# Binding a strand edge and its flanking helices on F-box and leucine-rich protein 22

This site on F-box and leucine-rich protein 22 poses a mixed chemical problem. A strand edge offers backbone hydrogen bonds, while the neighbouring helices intersperse hydrophobic side chains with charged ones. A binder has to cover the greasy surface without burying unpaired polar groups.

Target sequence: MWPLLTMHITQLNRECLLHLFSFLDKDSRKSLARTCSQLHDVFEDPALWSLLHFRSLTELQKDNFLLGPALRSLSICWHSSRVQVCSIEDWLKSAFQRSICSRHESLVNDFLLRVCDRVRGLNDTVAPGT

Starting 86-residue minibinder: MKIKIEIKSVDLSKGDHLKSNYKYLGGKSAIIRIVLILKDKDGKELIVRLYYKIKNPKSPEEIEELVKEIAERFAKLASKLLKRLQ

Backbone model:
Amino acid sequence: MWPLLTMHITQLNRECLLHLFSFLDKDSRKSLARTCSQLHDVFEDPALWSLLHFRSLTELQKDNFLLGPALRSLSICWHSSRVQVCSIEDWLKSAFQRSICSRHESLVNDFLLRVCDRVRGLNDTVAPGT
Amino acid sequence: MKIKIEIKSVDLSKGDHLKSNYKYLGGKSAIIRIVLILKDKDGKELIVRLYYKIKNPKSPEEIEELVKEIAERFAKLASKLLKRLQ
């Protein structure tokens, strides 16, 4: 009855689903992936994750993206951190600022080392974003 | 494998990236763009762009000094990344 007047997203073929997902941000892609296994399989398609943009350092720790060998471009906005802002201008003046900046550098270093591993395929068993 | 570090200032108003060749009379912020171009042994490229914001710069000379300090720190990071990608 009502199914004939409703088009469910899972009735689309994979190419259409990939195209739809390509317009979604990371959180929206993850939300759809949680609804069923078909959409989760689309979420895991490497074609969706060739370009990554992170608006803040806190986004690096989320579980809403994949790192893999299809990655070709990555951008990270350091200035939008919500936790504490590293002030390099004050680095030499304050042990507190050196501590914050060192922590932020370590977070980015560790992330970029993980990116290198995933681009090479060294950690194929590691869950996305974790 | 090749690593290239490029640092650019952005317009102190907001929005788009600009060349660093501008007069500075005081401003709100400047953004440094660091570009790492990483190649693996098969020639596959990964472009990494890091954007760092300088808050309340006092002069264009301060921006350039901070850019130099940041570039030196990221040169050390680039060496680590190069070793990992071998």

The binder pairs its fourth strand with the target's strand and lays its helix against the target's helices. All structures here are computed, and the binding effects are predicted from them rather than measured. Each variant is compared with the working design, the best so far. Residues belong to the binder unless marked as the target's.

## L38→F, L46→H and R84→Q

With L38→F, L46→H and R84→Q, binding is expected to decrease sharply. In the starting design, L46 rests on target L71, R72 and S73, R84 forms a salt bridge with target D117, and L38 grazes target C116. The variant cannot be placed reliably, so there are no new contacts to interpret.

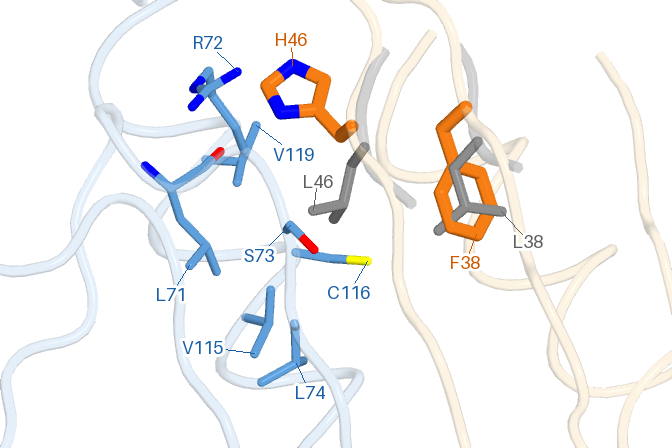
L46→H and L38→F near target L71, R72 and C116, with old side chains gray, new ones orange and target residues blue. Each close-up shows one of several predicted models, with close polar atoms joined by dashes; the description keeps to bonds found in a majority of the models.

## I47→Y, Y52→D and L77→H

After I47→Y, Y52→D and L77→H, the binder shows a large predicted loss in affinity. Originally, I47 pairs with the target strand, Y52 lies against target W78 and I88, and L77 meets target N109. Again no dependable pose emerges, though a carboxylate facing the hydrophobic partners of Y52 is a plausible liability.

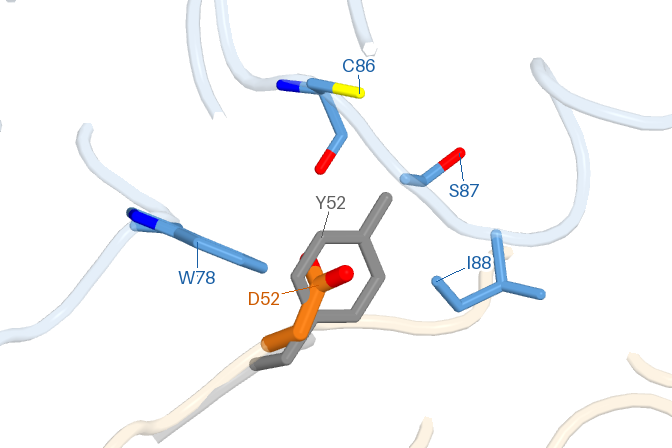
Y52→D beside target W78 and I88.

## L46→V and K53→F

No effect on affinity is expected from L46→V with K53→F. Valine keeps target L71 and trades target R72 and S73 for V119, while phenylalanine keeps target H79 and adds C77. Both seem tolerated, but neither is kept.

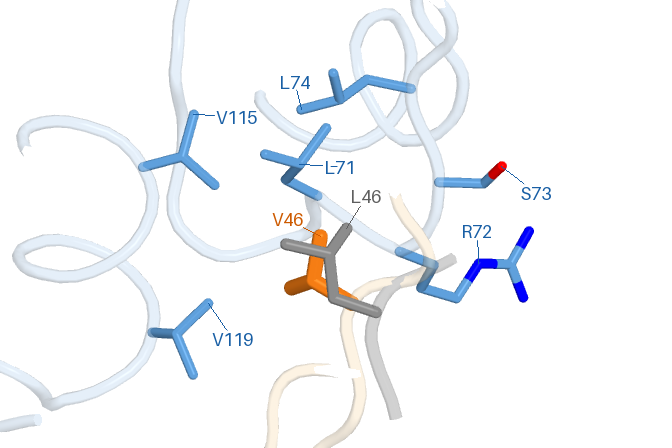
L46→V among target L71, R72, S73 and V119.

## L50→I and Y52→F

For L50→I with Y52→F, predicted binding is much higher. Residue 50 moves from target I76 to W78, and F52 holds target W78 and I88 as tyrosine did. This hydrophobic patch may prefer a ring without a hydroxyl, a differently branched neighbour, or both. The pair enters the working design.

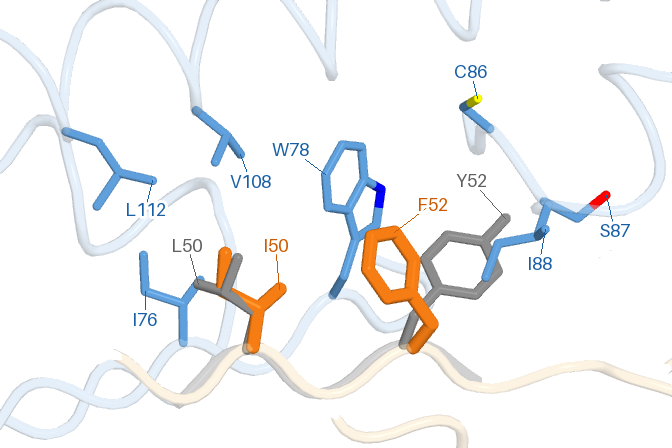
Y52→F and L50→I around target I76, W78 and I88.

## Y51→Q and L85→I

For Y51→Q with L85→I, the model expects binding to hold. Glutamine loses contact with target C77 but preserves the backbone hydrogen bonds to target I76 and W78, which probably matter more. Isoleucine still meets target C116. The working design is unchanged.

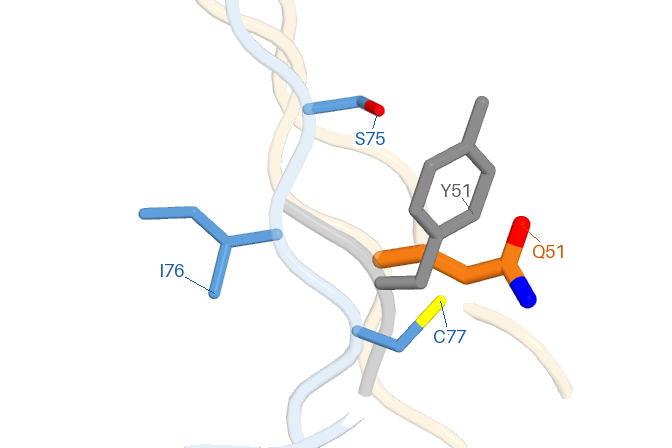
Y51→Q alongside target S75, I76 and C77.

## I47→V and I50→M

The variant with I47→V and I50→M should bind less tightly than the working design. Valine maintains backbone pairing with target R72 and L74, whereas methionine leaves target W78 for L112. That shift looks the likelier cause, although the replacements are not tested separately.

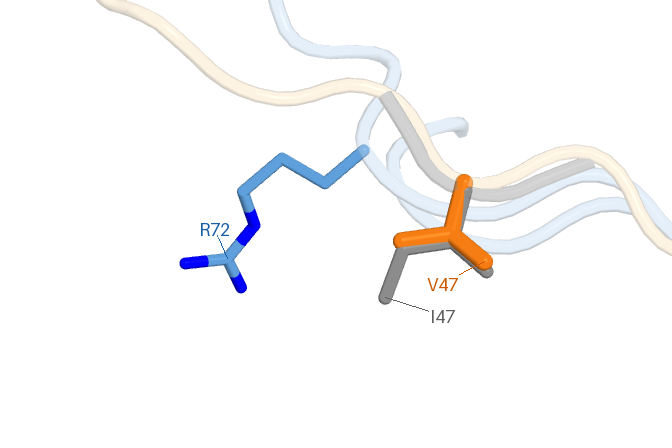
I47→V next to target R72.

## E69→K and R73→K

With E69→K and R73→K, binding is expected to stay level. Both positions still lie against target W91, and K73 preserves the salt bridge to target E105, so either positive side chain seems to serve there. Neither replacement is kept.

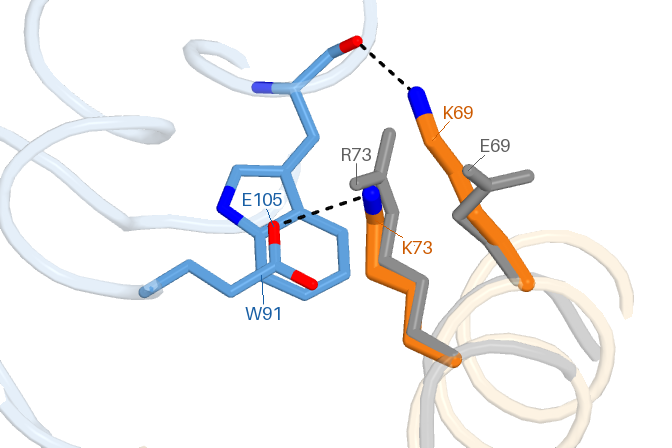
R73→K and E69→K by target W91 and E105.

## F52→Y and R84→K

After F52→Y and R84→K, the binder is predicted to lose affinity. Tyrosine adds hydrogen bonds to the backbone of target C86 and I88, which may not repay the cost of desolvating its hydroxyl. Lysine retains the salt bridge to target D117 but gives up packing against target C116 and a backbone hydrogen bond with target R120. Either replacement could be responsible.

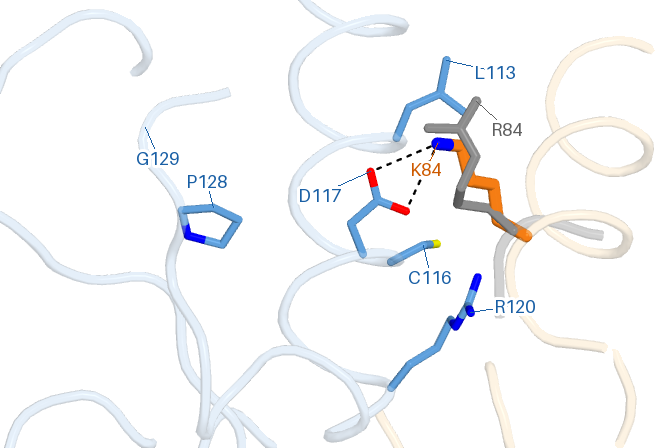
R84→K near target L113, C116, D117 and R120.

## E62→K and R84→P

The predicted effect of E62→K with R84→P is detrimental. E62 has only a glancing contact with target E89 to lose. Proline, however, forfeits all of arginine's contacts, and L85 also parts from target C116. Lacking an amide hydrogen, proline may unsettle the end of the binder's helix.

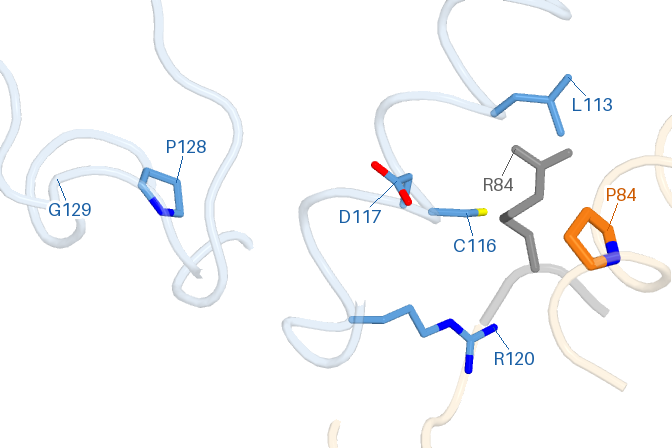
R84→P facing target L113, C116, D117 and R120.

## K53→L, I54→L and I70→L

For K53→L, I54→L and I70→L, computed binding is steady. L53 still meets target H79, while L54 and L70 make no lasting contact. New packing between V48 and target L112 may offset the lost contact between I70 and target I88. The working design stands.

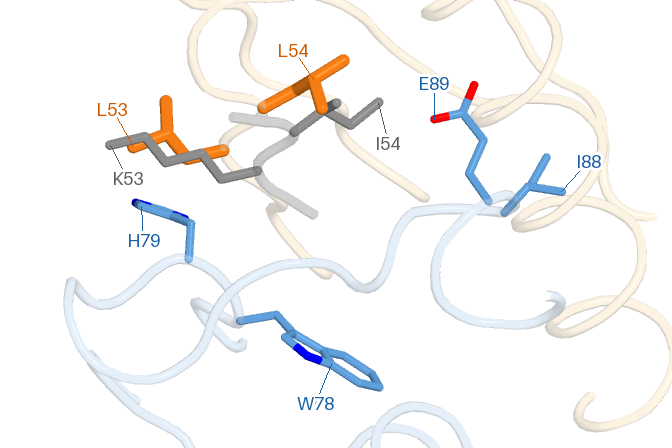
K53→L and I54→L near target W78, H79, I88 and E89.

## E69→K, R73→H and L81→H

For E69→K, R73→H and L81→H, the model expects binding to fall steeply. The binder shifts, positions 69 and 73 leave target W91, and the salt bridge to target E105 disappears. H81 loses target L112, while R84 and L85 lose target C116. Since E69→K is tolerated alongside R73→K, suspicion falls on the histidines.

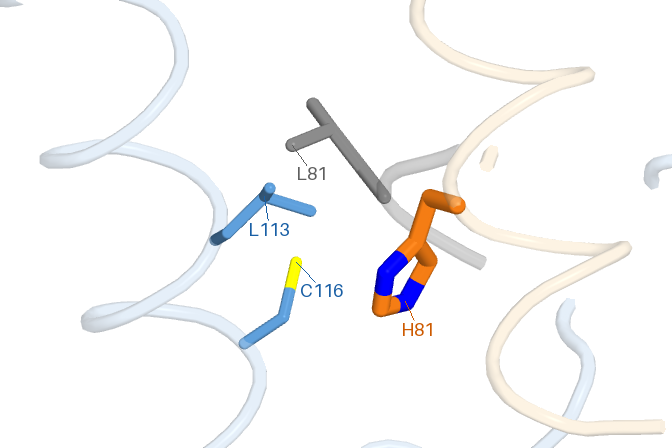
L81→H by target L113 and C116, with the old binder superposed on the new pose.

## L46→A, L66→Y and L85→M

The variant with L46→A, L66→Y and L85→M should bind far less tightly. Alanine reaches only target R72, and tyrosine loses leucine's contacts with target I88, E89 and L92. Methionine adds target V119 and R120, apparently too little to compensate.

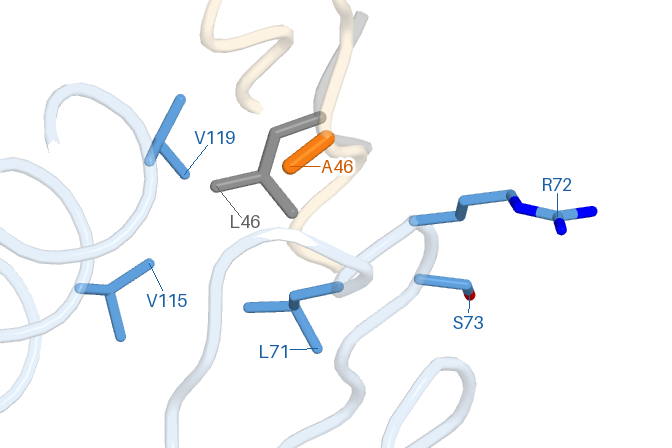
L46→A opposite target L71, R72 and S73.

## D40→A and N56→K

With D40→A and N56→K, binding is expected to increase. Neither original residue contacts the target consistently, nor does A40. K56 gains a backbone hydrogen bond with target E89, though it also approaches the like charge of target K93. Elsewhere, V48 gains target L112 and L85 gains target V119, while L46 loses target R72. The benefit may be partly indirect, and both replacements are carried forward.

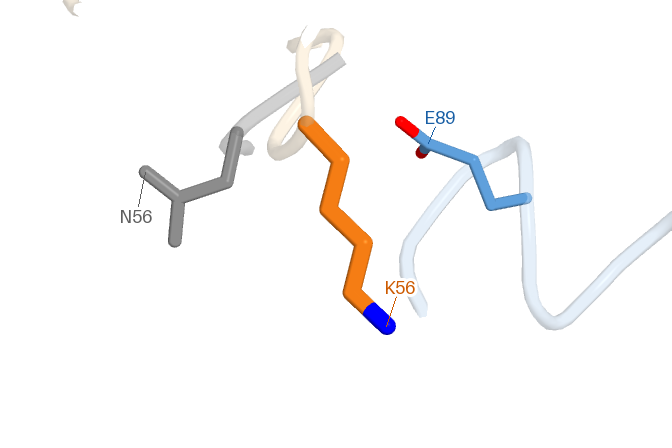
N56→K beside target E89.

## K80→R and Q86→L

After K80→R and Q86→L, the modelled loss in affinity is large. R80 settles against target L113, which lysine only brushes, while L86 loses a backbone hydrogen bond with target R120. L85 picks up such a bond but leaves target V119. These modest exchanges do not readily explain the size of the drop.

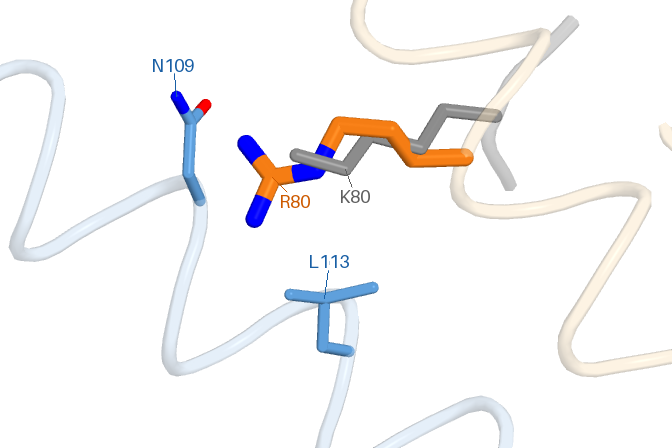
K80→R near target N109 and L113.

## N21→E, G27→K and K58→L

The predicted effect of N21→E, G27→K and K58→L is beneficial. Positions 21 and 27 have no stable target contact before or after. L58 gives up lysine's salt bridge to target E89, against which K56 now packs. L46 regains target R72, and Q86 loses its hydrogen bond with target R120. The contacts offer no clear explanation, but all three replacements join the working design.

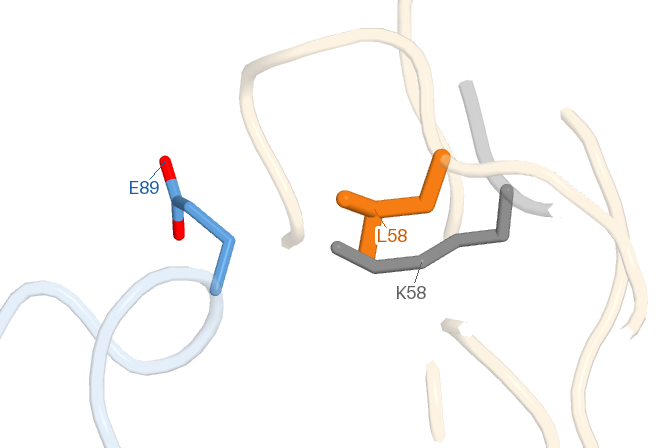
K58→L next to target E89.

## L46→M and L81→Y

For L46→M with L81→Y, predicted binding is about unchanged. Methionine keeps target L71 and swaps target R72 for V115. Tyrosine preserves leucine's contacts with target L112, L113 and C116 and adds a hydrogen bond to target N109. Some packing by R84 and L85 is lost, perhaps cancelling any gain, and neither replacement is kept.

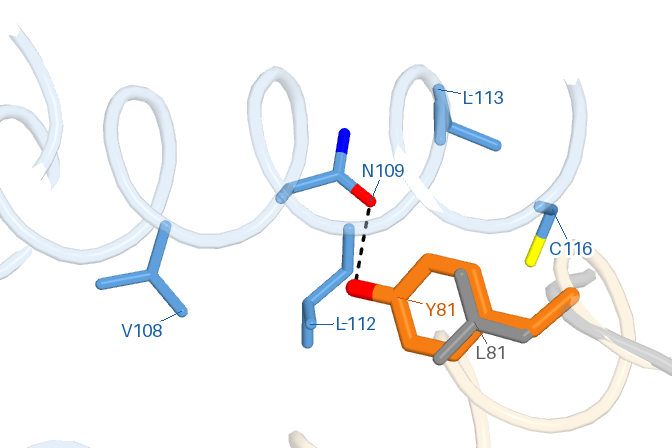
L81→Y among target N109, L112, L113 and C116.

## L81→R and Q86→F

For L81→R with Q86→F, the model expects binding to fall markedly. Arginine leaves target L112 and C116 and forms a salt bridge with target D110. The binder shifts, F86 meets target C116, and R84 loses its packing along that helix. The new ion pair seems a poor trade for hydrophobic contact.

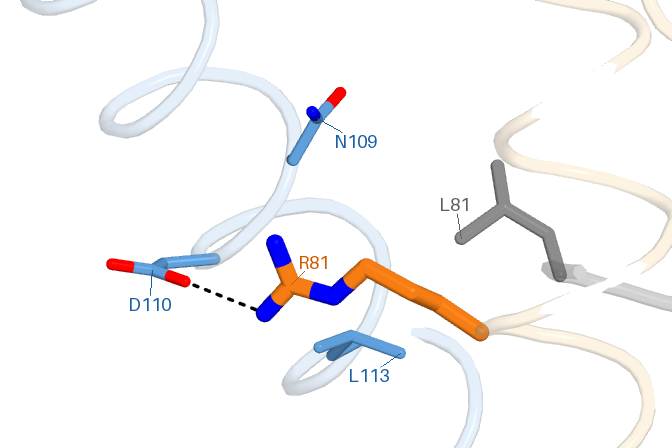
L81→R near target N109, D110 and L113, with the old binder superposed on the new pose.

## The resulting design and what the target favors

The best design overall carries N21→E, G27→K, D40→A, L50→I, Y52→F, N56→K and K58→L, and is predicted to bind far better than the starting one.

Final sequence: MKIKIEIKSVDLSKGDHLKSEYKYLGKKSAIIRIVLILKAKDGKELIVRIYFKIKKPLSPEEIEELVKEIAERFAKLASKLLKRLQ

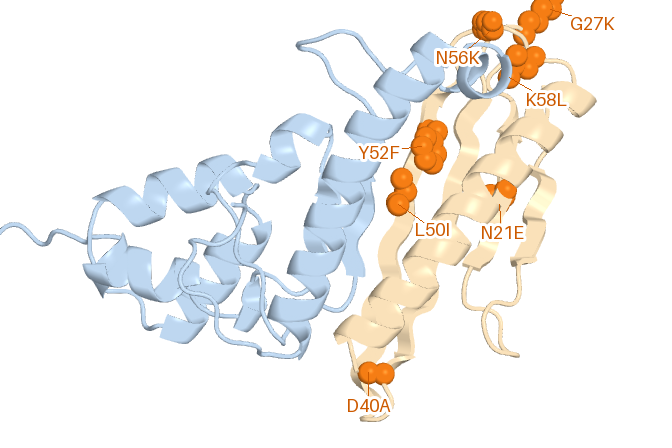
The final complex, with the target pale blue, the binder pale orange and side chains that differ from the start as orange spheres.

The predictions favor a strand whose residues 47, 49 and 51 pair with the target backbone from R72 to W78, supported by hydrophobic side chains. At 46, leucine, valine and methionine all reach target L71. Near target W78 and I88, the preferred combination is I50 with F52, although only F52 has a steady contact in the final model.

Along the helix, they favor a positive residue at 73 for target E105, leucine or tyrosine at 81 for target L112, L113 and C116, and an aliphatic residue at 85. Arginine appears to suit 84 because it combines packing with a salt bridge to target D117.

They argue against aspartate at 52, alanine at 46, tyrosine at 66, histidine or arginine at 81, a hydrophobic residue at 86, and replacing R84. Each caution is an inference, since every one of those replacements comes in combination with others.